Redesigning a minibinder against a VOC domain-containing protein

The target, a VOC domain-containing protein or possibly one domain of it: MKTNIQYTFHHFGIPLQDGAQEGVFSASAGMYTTDNPGKFRVQWHRFTDDSPLHPLLKTVPHVAFKVDDLQQAIEGEEVILGPYEPVDDYFVAVINDAGVPIELIQTGLSDEELWARARSGQGSLYRDAQA

The starting minibinder, 94 residues long: GKKKKKKVISKAFLEELISVVEEFVEEAEKKGNDKLVEGLKILRRHLAVIAKAEGLDKEELKEIFSALEEIYEKKGLKELLSVARLLKELVEEQ

Predicted structure:
């Protein structure tokens, strides 16, 4: 992580090794996600056996931040996922920061717009919410 | 409906929480409890990452510790659970 970049907290993501496969499914990530109700930002993830995600994302909680410039934020970092655009106008990458996965998000969307698009399946990550 | 006021956690307070965890790391190292040392160092590292957040509020930090309590309890990690509960109590006192 950089000392001269502003990081705005977005969510804390927790990998689960057991339990029901419930929540929004991402086929490309091999992952089910449920959220806290309300404004609190904790996400719970469960993974299919064939999930292609980096092992850190499946075993270590990650911290997600919004950043103004994703390319600047990942410059010189160990990128373990992305950059990619899971929902239109929502760019994401994950870095390994000394054993902690950090999700970095660049978006012009409000949280309300993001959730509206996720519910409608507009974006690769959220389009896989079928059975 | 009633609007809740945001209570922003200072970076100085987050550094205090990190120092509390560091004391537990040192104590666990003296006792040779390698599993606890590993778990406490992971917790310390997550706190260091969270401390970089701009405008983190009290409720967000409490939710993070509540989530860690659930993980530690589910895995039977009693010492880490106790530390997470202490950190949450310290946040609540803010």
């Amino acid at each position: 992580m950089k000392t001269n970049i502003q990081y705005t907290f977005h969510h804390f993501g927790i990998p689960l090794q057991d339990g029901a496969q419930e929540g929004v499914f991402s086929a490309s990530a091999g992952m089910y996600t449920t959220d806290n109700p309300g404004k609190f930002r904790v996400q719970w993830h469960r993974f299919t056996d064939d999930s292609p995600l980096h092992p850190l994302l499946k075993t270590v909680p990650h911290v997600a931040f919004k950043v103004d410039d994703l390319q600047q934020a990942i410059e010189g970092e160990e990128v373990i996922l992305g950059p990619y655009e899971p929902v239109d106008d929502y760019f994401v990458a994950v870095i390994n920061d000394a054993g902690v996965p950090i999700e970095l998000i660049q978006t012009g969307l409000s949280d309300e717009e993001l959730w509206a698009r996720a519910r409608s399946g507009q974006g690769s990550l959220y389009r896989d919410a079928q059975a | 409906g009633k609007k809740k006021k945001k209570k922003v956690i200072s970076k100085a307070f987050l550094e205090e929480l990190i120092s509390v965890v560091e004391e537990f790391v040192e104590e666990a190292e003296k006792k040779g409890n390698d599993k606890l040392v590993e778990g406490l160092k992971i917790l310390r590292r997550h706190l260091a990452v969270i401390a970089k957040a701009e405008g983190l509020d009290k409720e967000e930090l409490k939710e993070i510790f509540s989530a860690l309590e659930e993980i530690y309890e589910k895995k039977g990690l009693k010492e880490l659970l106790s530390v997470a509960r202490l950190l949450k109590e310290l946040v609540e006192e803010q």

The site lay across the target's strands, where F9, F12, V63, F65, V100 and I102 formed a hydrophobic surface, with charged K39, R41 and D97 nearby. The binder covered it with helices 2 and 3 and their connecting loop.

All structures and binding changes here were computed from predicted interfaces, not measured. Each variant was built on and compared with the best design so far, called the reference. Substitutions always refer to the binder.

1. L56E and D57N altered the connecting loop, where L56 rested on target F9 and D57 had no steady partner. The pair was predicted to diminish binding sharply. The binder could no longer be placed with confidence, perhaps because a carboxylate suited the aromatic surface poorly.

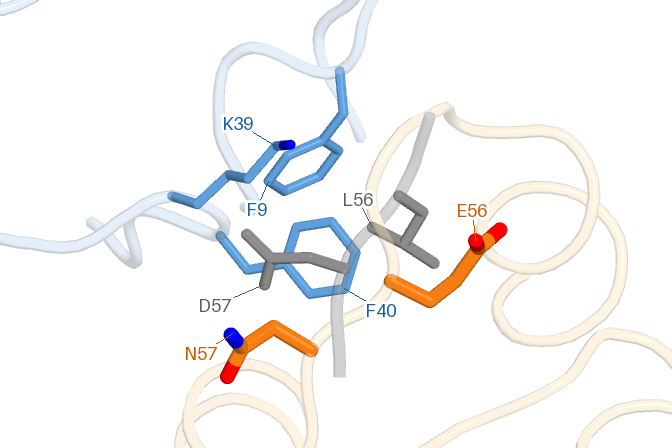
L56E and D57N with target F9, K39 and F40; old side chains are gray, new ones orange and target residues blue. These views use one predicted model apiece and draw its polar contacts as dashes; the text counts only contacts that most of the models share.

2. H46F replaced a helix 2 histidine that touched target F12, P61 and V100 and hydrogen-bonded to the P61 backbone, while E63Q changed a hydrogen-bond partner of target N36. The variant came out far behind in the prediction. No reliable binding arrangement emerged. Phenylalanine's inability to make that backbone bond was one possible cause, though E63Q could have contributed.

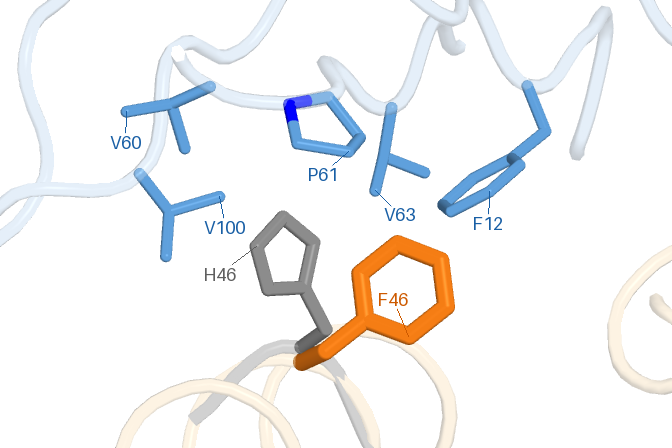
H46F laid onto the earlier design's pose, with target F12, P61 and V100.

3. In helix 3, E60D shortened a side chain lying against target F9, and K62V replaced one without steady contact. The modelled interface improved, making this the reference. D60 kept F9 and formed salt bridges with target K39 and R41, suggesting a better-placed carboxylate, while V62 stayed off the target. Binder E59 also paired with K39, and binder E54 gained a backbone hydrogen bond to F9.

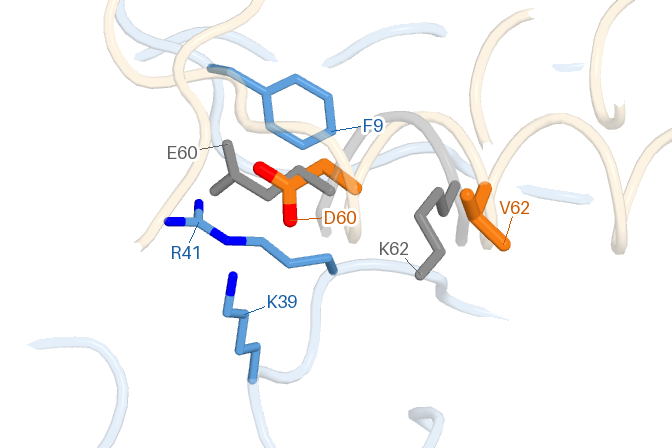
E60D and K62V with target F9, K39 and R41.

4. I42V trimmed a helix 2 residue with no steady partner, and D60L replaced the aspartate bridging target K39 and R41. This was computed to be strongly unfavorable. L60 touched target F9 and R41 without salt bridges, and binder E54 lost its bond to F9. The missing charge may have mattered, but its effect could not be separated from that of I42V.

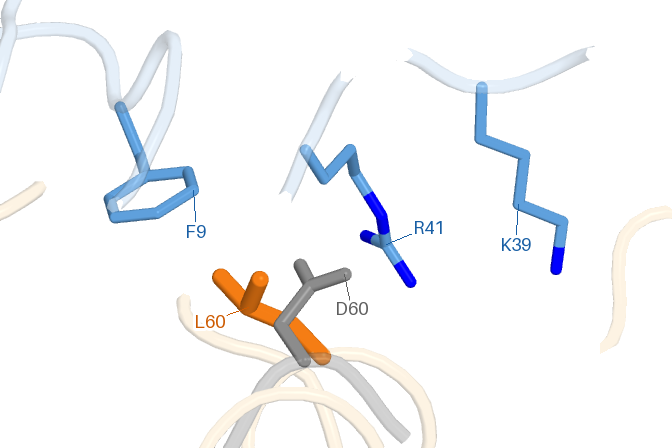
D60L with target F9, K39 and R41.

5. L56I reshaped the leucine on target F9, while K74S removed a lysine that grazed target D18. The modelled interface deteriorated. I56 still met F9, and S74 had no steady contact. A different branching pattern or a lost charge attraction could have been responsible.

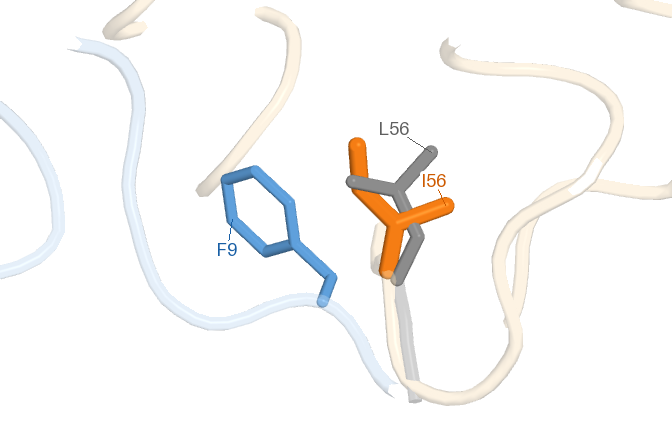
L56I beside target F9.

6. K52F changed a lysine lying against target M1, and D60M replaced the partner of target F9, K39 and R41. Predicted binding was essentially unchanged, and the reference stayed. F52 reached target M1, T3 and Y7, while M60 touched F9 and R41 without salt bridges. Extra packing may have offset their loss, or the bridges may have been dispensable.

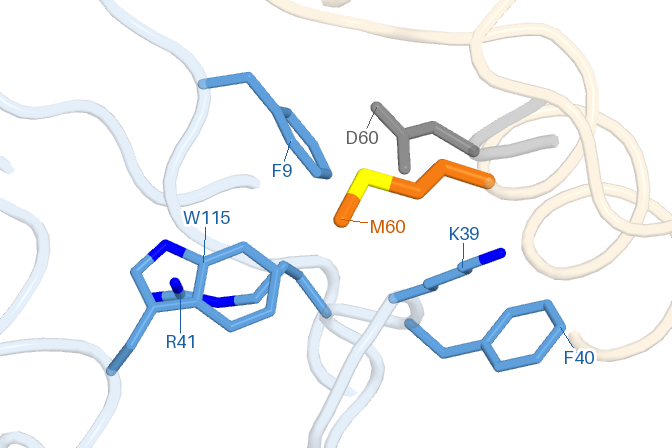
D60M with target F9, K39, R41 and their neighbors.

7. V49I enlarged a helix 2 valine surrounded by target M1, V63, F65, V100 and I102, and I50L reshaped its neighbor on V63. Together they were predicted to boost binding, and both were carried forward. The old contacts remained, with I49 also reaching target D97 and L50 reaching target F9. The pair probably filled the hydrophobic surface more completely.

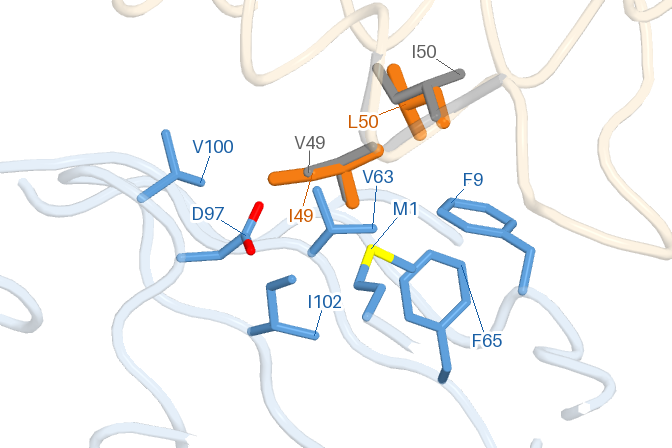
V49I and I50L among target F9, V63, F65, D97 and I102.

8. K52L replaced the lysine on target M1, and I64M changed a helix 3 residue seated on target F9 and F12. The prediction put this variant far behind. L52 retained M1, but M64 held only F12, and binder E70 and I71 lost their packing against target W44. Flexible methionine may have seated the helix less well.

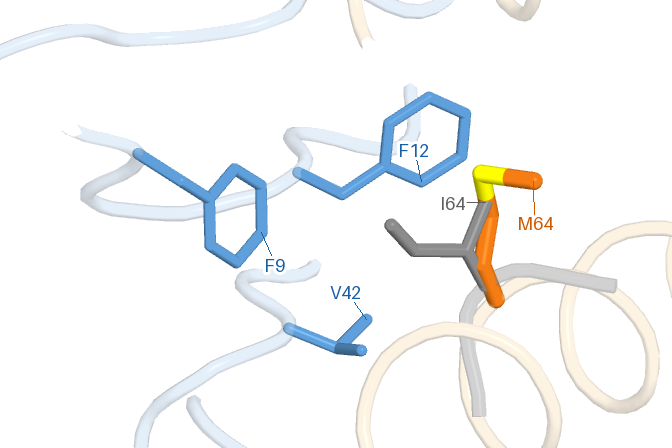
I64M with target F9, F12 and V42.

9. I49D put an acid among target V63, F65, V100 and I102, while D57Q removed a salt bridge that this reference made with target K39. The combination was computed to be unfavorable. Q57 had no steady partner, and D49 lost V63 and V100 while sitting near target D97. Reduced packing and repulsion between acids were likely costs.

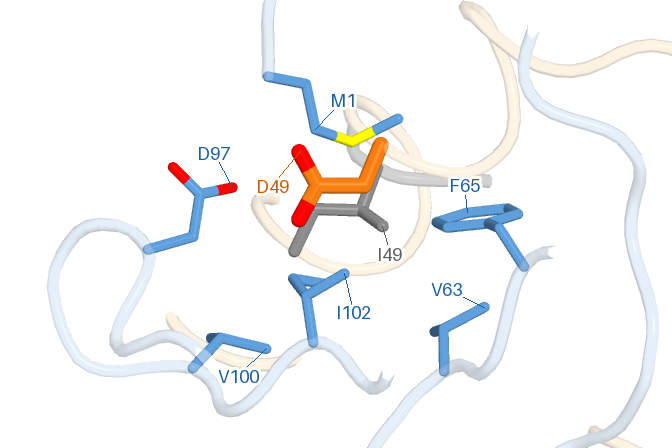
I49D with target V63, F65, D97 and V100.

10. H46K replaced the histidine bonded to target P61, and I49Q made the residue against target V63 and F65 polar. Predicted binding fell steeply. With no dependable placement, new contacts could not be read, but exchanging a ring and a branched hydrocarbon for flexible polar chains plausibly spoiled the fit.

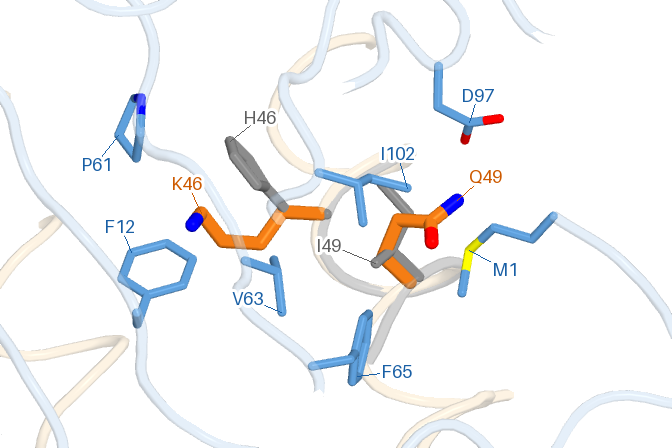
H46K and I49Q laid onto the earlier design's pose, with target F12, P61, V63 and F65.

11. I42V shortened a residue just brushing target V60 and V100, and L56Y replaced the leucine on target F9. The modelled interface deteriorated markedly. Both positions kept those contacts, but binder L50 lost target V63 and binder E54 lost target Q6, while binder A53 gained target Y7. Tyrosine may have displaced the loop, although I42V had also featured in an earlier large setback.

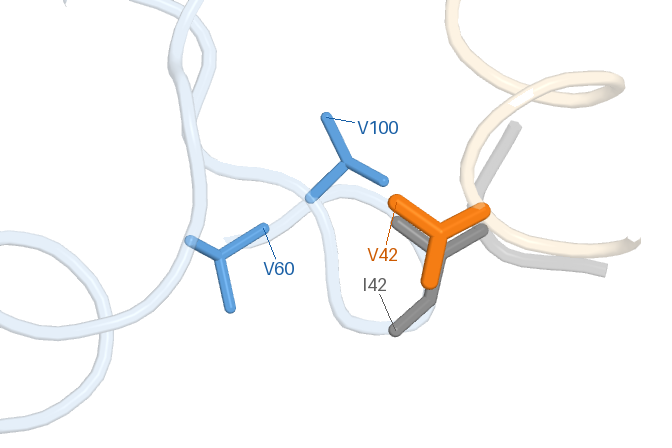
I42V with target V60 and V100.

12. K4S changed a residue without steady contact, and I71F enlarged a helix 3 residue touching target I14, L16 and W44. The variant came out ahead in the prediction and became the reference. S4 stayed off the target, while F71 lay against target I14, P15 and P61, making ring packing on prolines the likelier explanation. Binder I42 and L68 gained target V100 and P61, respectively. At target W44, packing by binder A67 and E70 gave way to a hydrogen bond from E70.

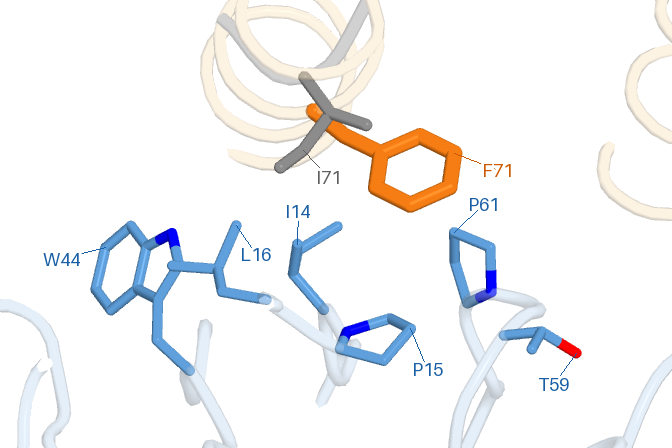
I71F among target I14, P15, W44 and P61.

13. In the loop, A53L enlarged the alanine on target F65, and G55N replaced a glycine skimming target F9. They were predicted to diminish binding greatly. L53 added F9 and N55 had no steady contact, while binder I49 lost target M1 and D97 and binder L50 lost target V63. Added bulk or altered loop geometry may have nudged helix 2 away.

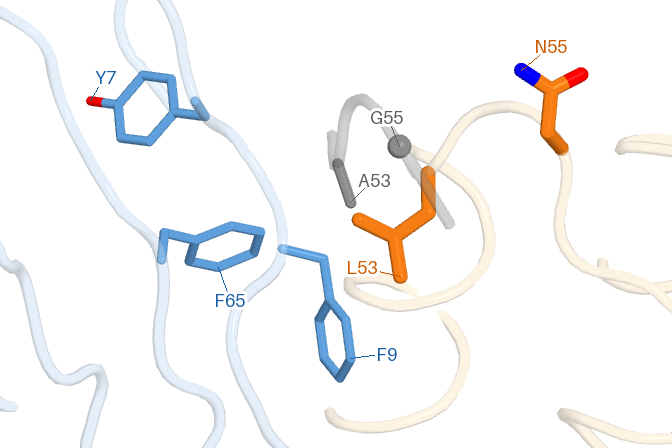
A53L and G55N with target Y7, F9 and F65.

14. F24Y altered a helix 1 residue outside the interface, and E54R reversed the charge of one touching target Q6 and bonded to target Y7 and F9. The prediction was about level, so neither was kept. Y24 made no steady contact and R54 preserved the old ones, presumably because bonds between backbones depend little on the side chain.

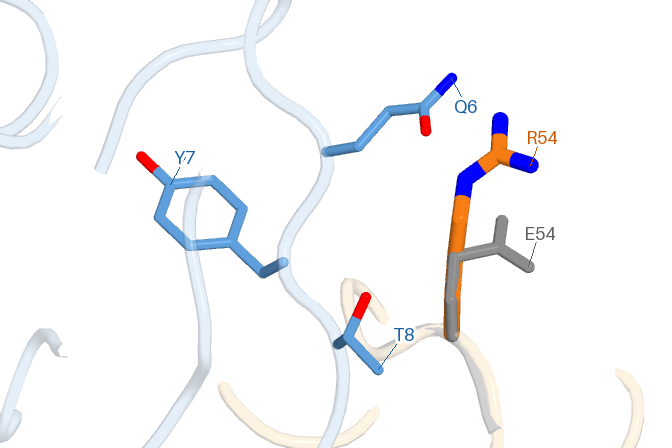
E54R with target Q6, Y7 and T8.

15. R45V replaced an arginine that paired with target D97 and touched target A98 and V100, while L56E changed the leucine on target F9. This came out behind in the prediction. Both positions kept their packing partners, but the salt bridge vanished, binder I49 lost D97 and binder L50 lost target V63. Either the missing bridge or the acid beside F9 could have loosened the fit.

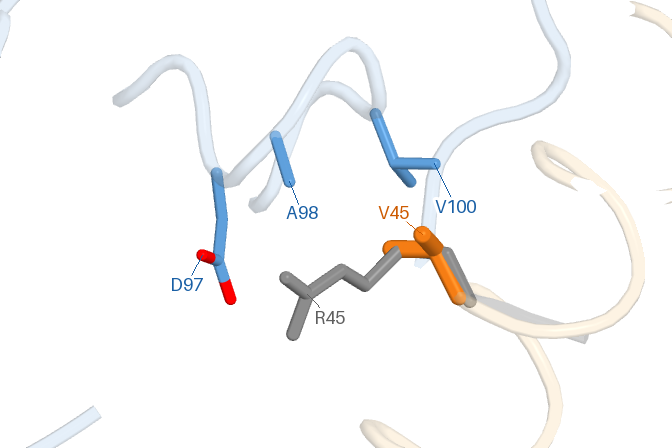
R45V with target D97, A98 and V100.

16. L50Y enlarged the leucine spanning target F9 and V63, and A67G removed a methyl group from beside target I14 and V42. The result was computed to be unfavorable. Y50 kept only V63, G67 scarcely reached I14, and binder I42, I49 and D60 also shed contacts. Tyrosine may have fitted awkwardly, and glycine tends to destabilize helices.

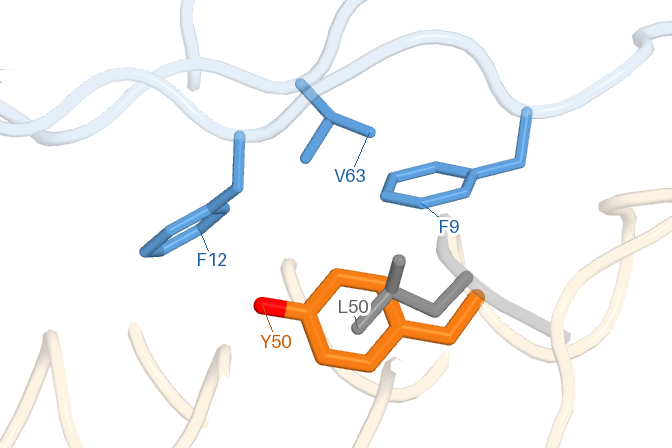
L50Y with target F9, F12 and V63.

17. I49E replaced the isoleucine nestled among target M1, V63, F65, D97, V100 and I102, and E63K reversed a charge loosely adjoining target N36, K39 and V42. The modelled interface deteriorated severely. K63 remained peripheral, E49 packed only against F65 and I102, and binder E70 lost its bond to target W44. As with aspartate, an acid in a hydrophobic setting near D97 was the probable liability.

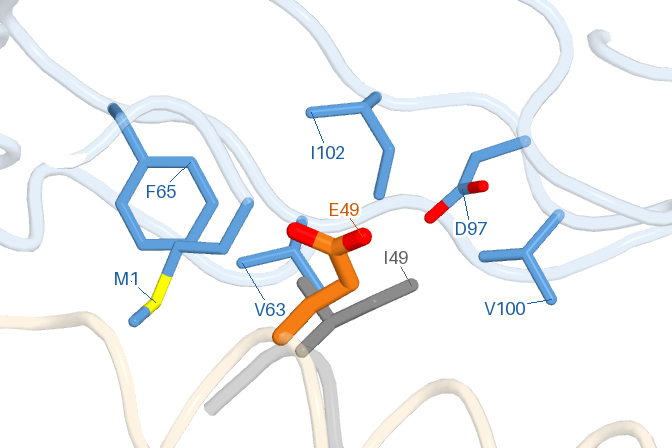
I49E with target V63, F65, D97 and I102.

18. H46Y changed the ring against target F12, P61 and V100, and L50M replaced the leucine on target F9 and V63. The pair was predicted to diminish binding. Y46 preserved the histidine's contacts, including the hydrogen bond, but M50 only grazed target V63 and F65, and binder I49 lost target V63, D97 and V100. Either the larger ring or the unbranched methionine may have unsettled the neighboring packing.

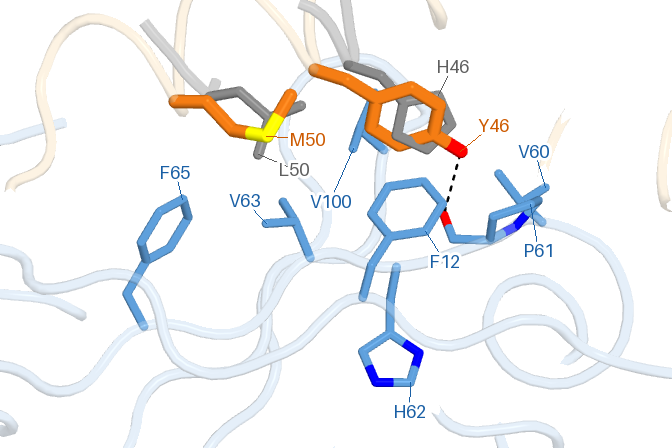
H46Y and L50M with target F12, P61, V63 and V100.

19. A53K lengthened the alanine on target F65, while E70G removed a hydrogen-bond partner of target W44. The variant fell behind in the prediction. K53 added target Y7, but G70 had no steady contact, and binder I49 and L50 lost the same partners as in the A53L variant. That recurrence hinted at limited room at position 53.

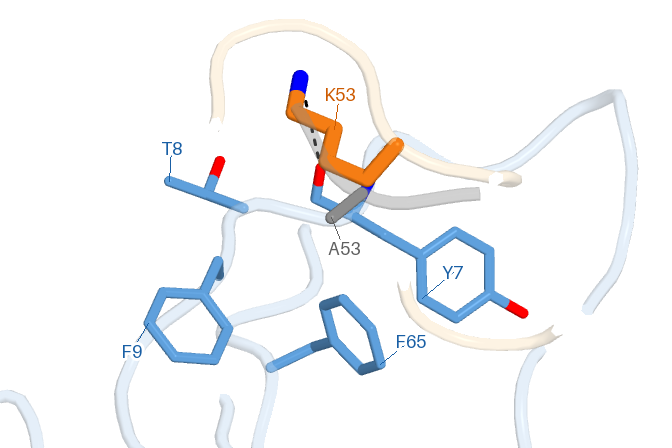
A53K with target Y7, F9 and F65.

The best design was variant 12, which carried K4S, V49I, I50L, E60D, K62V and I71F. It came out far ahead of the start in the prediction, with a confidently modelled interface.

Its sequence: GKKSKKKVISKAFLEELISVVEEFVEEAEKKGNDKLVEGLKILRRHLAILAKAEGLDKEDLVEIFSALEEFYEKKGLKELLSVARLLKELVEEQ

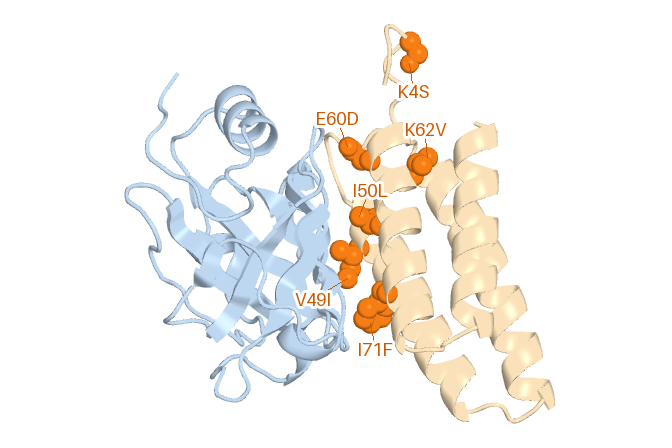
The final complex, with the target pale blue, the binder pale orange and side chains that differ from the start as orange spheres.

The predictions favored a closely fitted hydrophobic center, although paired substitutions left individual contributions uncertain. On binder helix 2, that meant isoleucine at 49 against target V63, F65, V100 and I102, leucine at 50 spanning target F9 and V63, and histidine at 46 to combine packing with a bond to the target P61 backbone. Binder L56 and I64 covered F9, and an aromatic ring at 71 suited target I14, P15 and P61.

Around that center, they favored complementary charges: binder R45 facing target D97, and binder E59 and D60 facing the basic patch of target K39 and R41, though one variant lost the charge at 60 without a net cost. Binder position 54 bonded through its backbone and tolerated either charge. Predicted setbacks accompanied acidic or polar residues at 49, bulk at 53, valine at 42, glycine in helix 3 and replacements of H46, L50, L56 or I64. A new contact at the edge did not make up for lost packing at the center.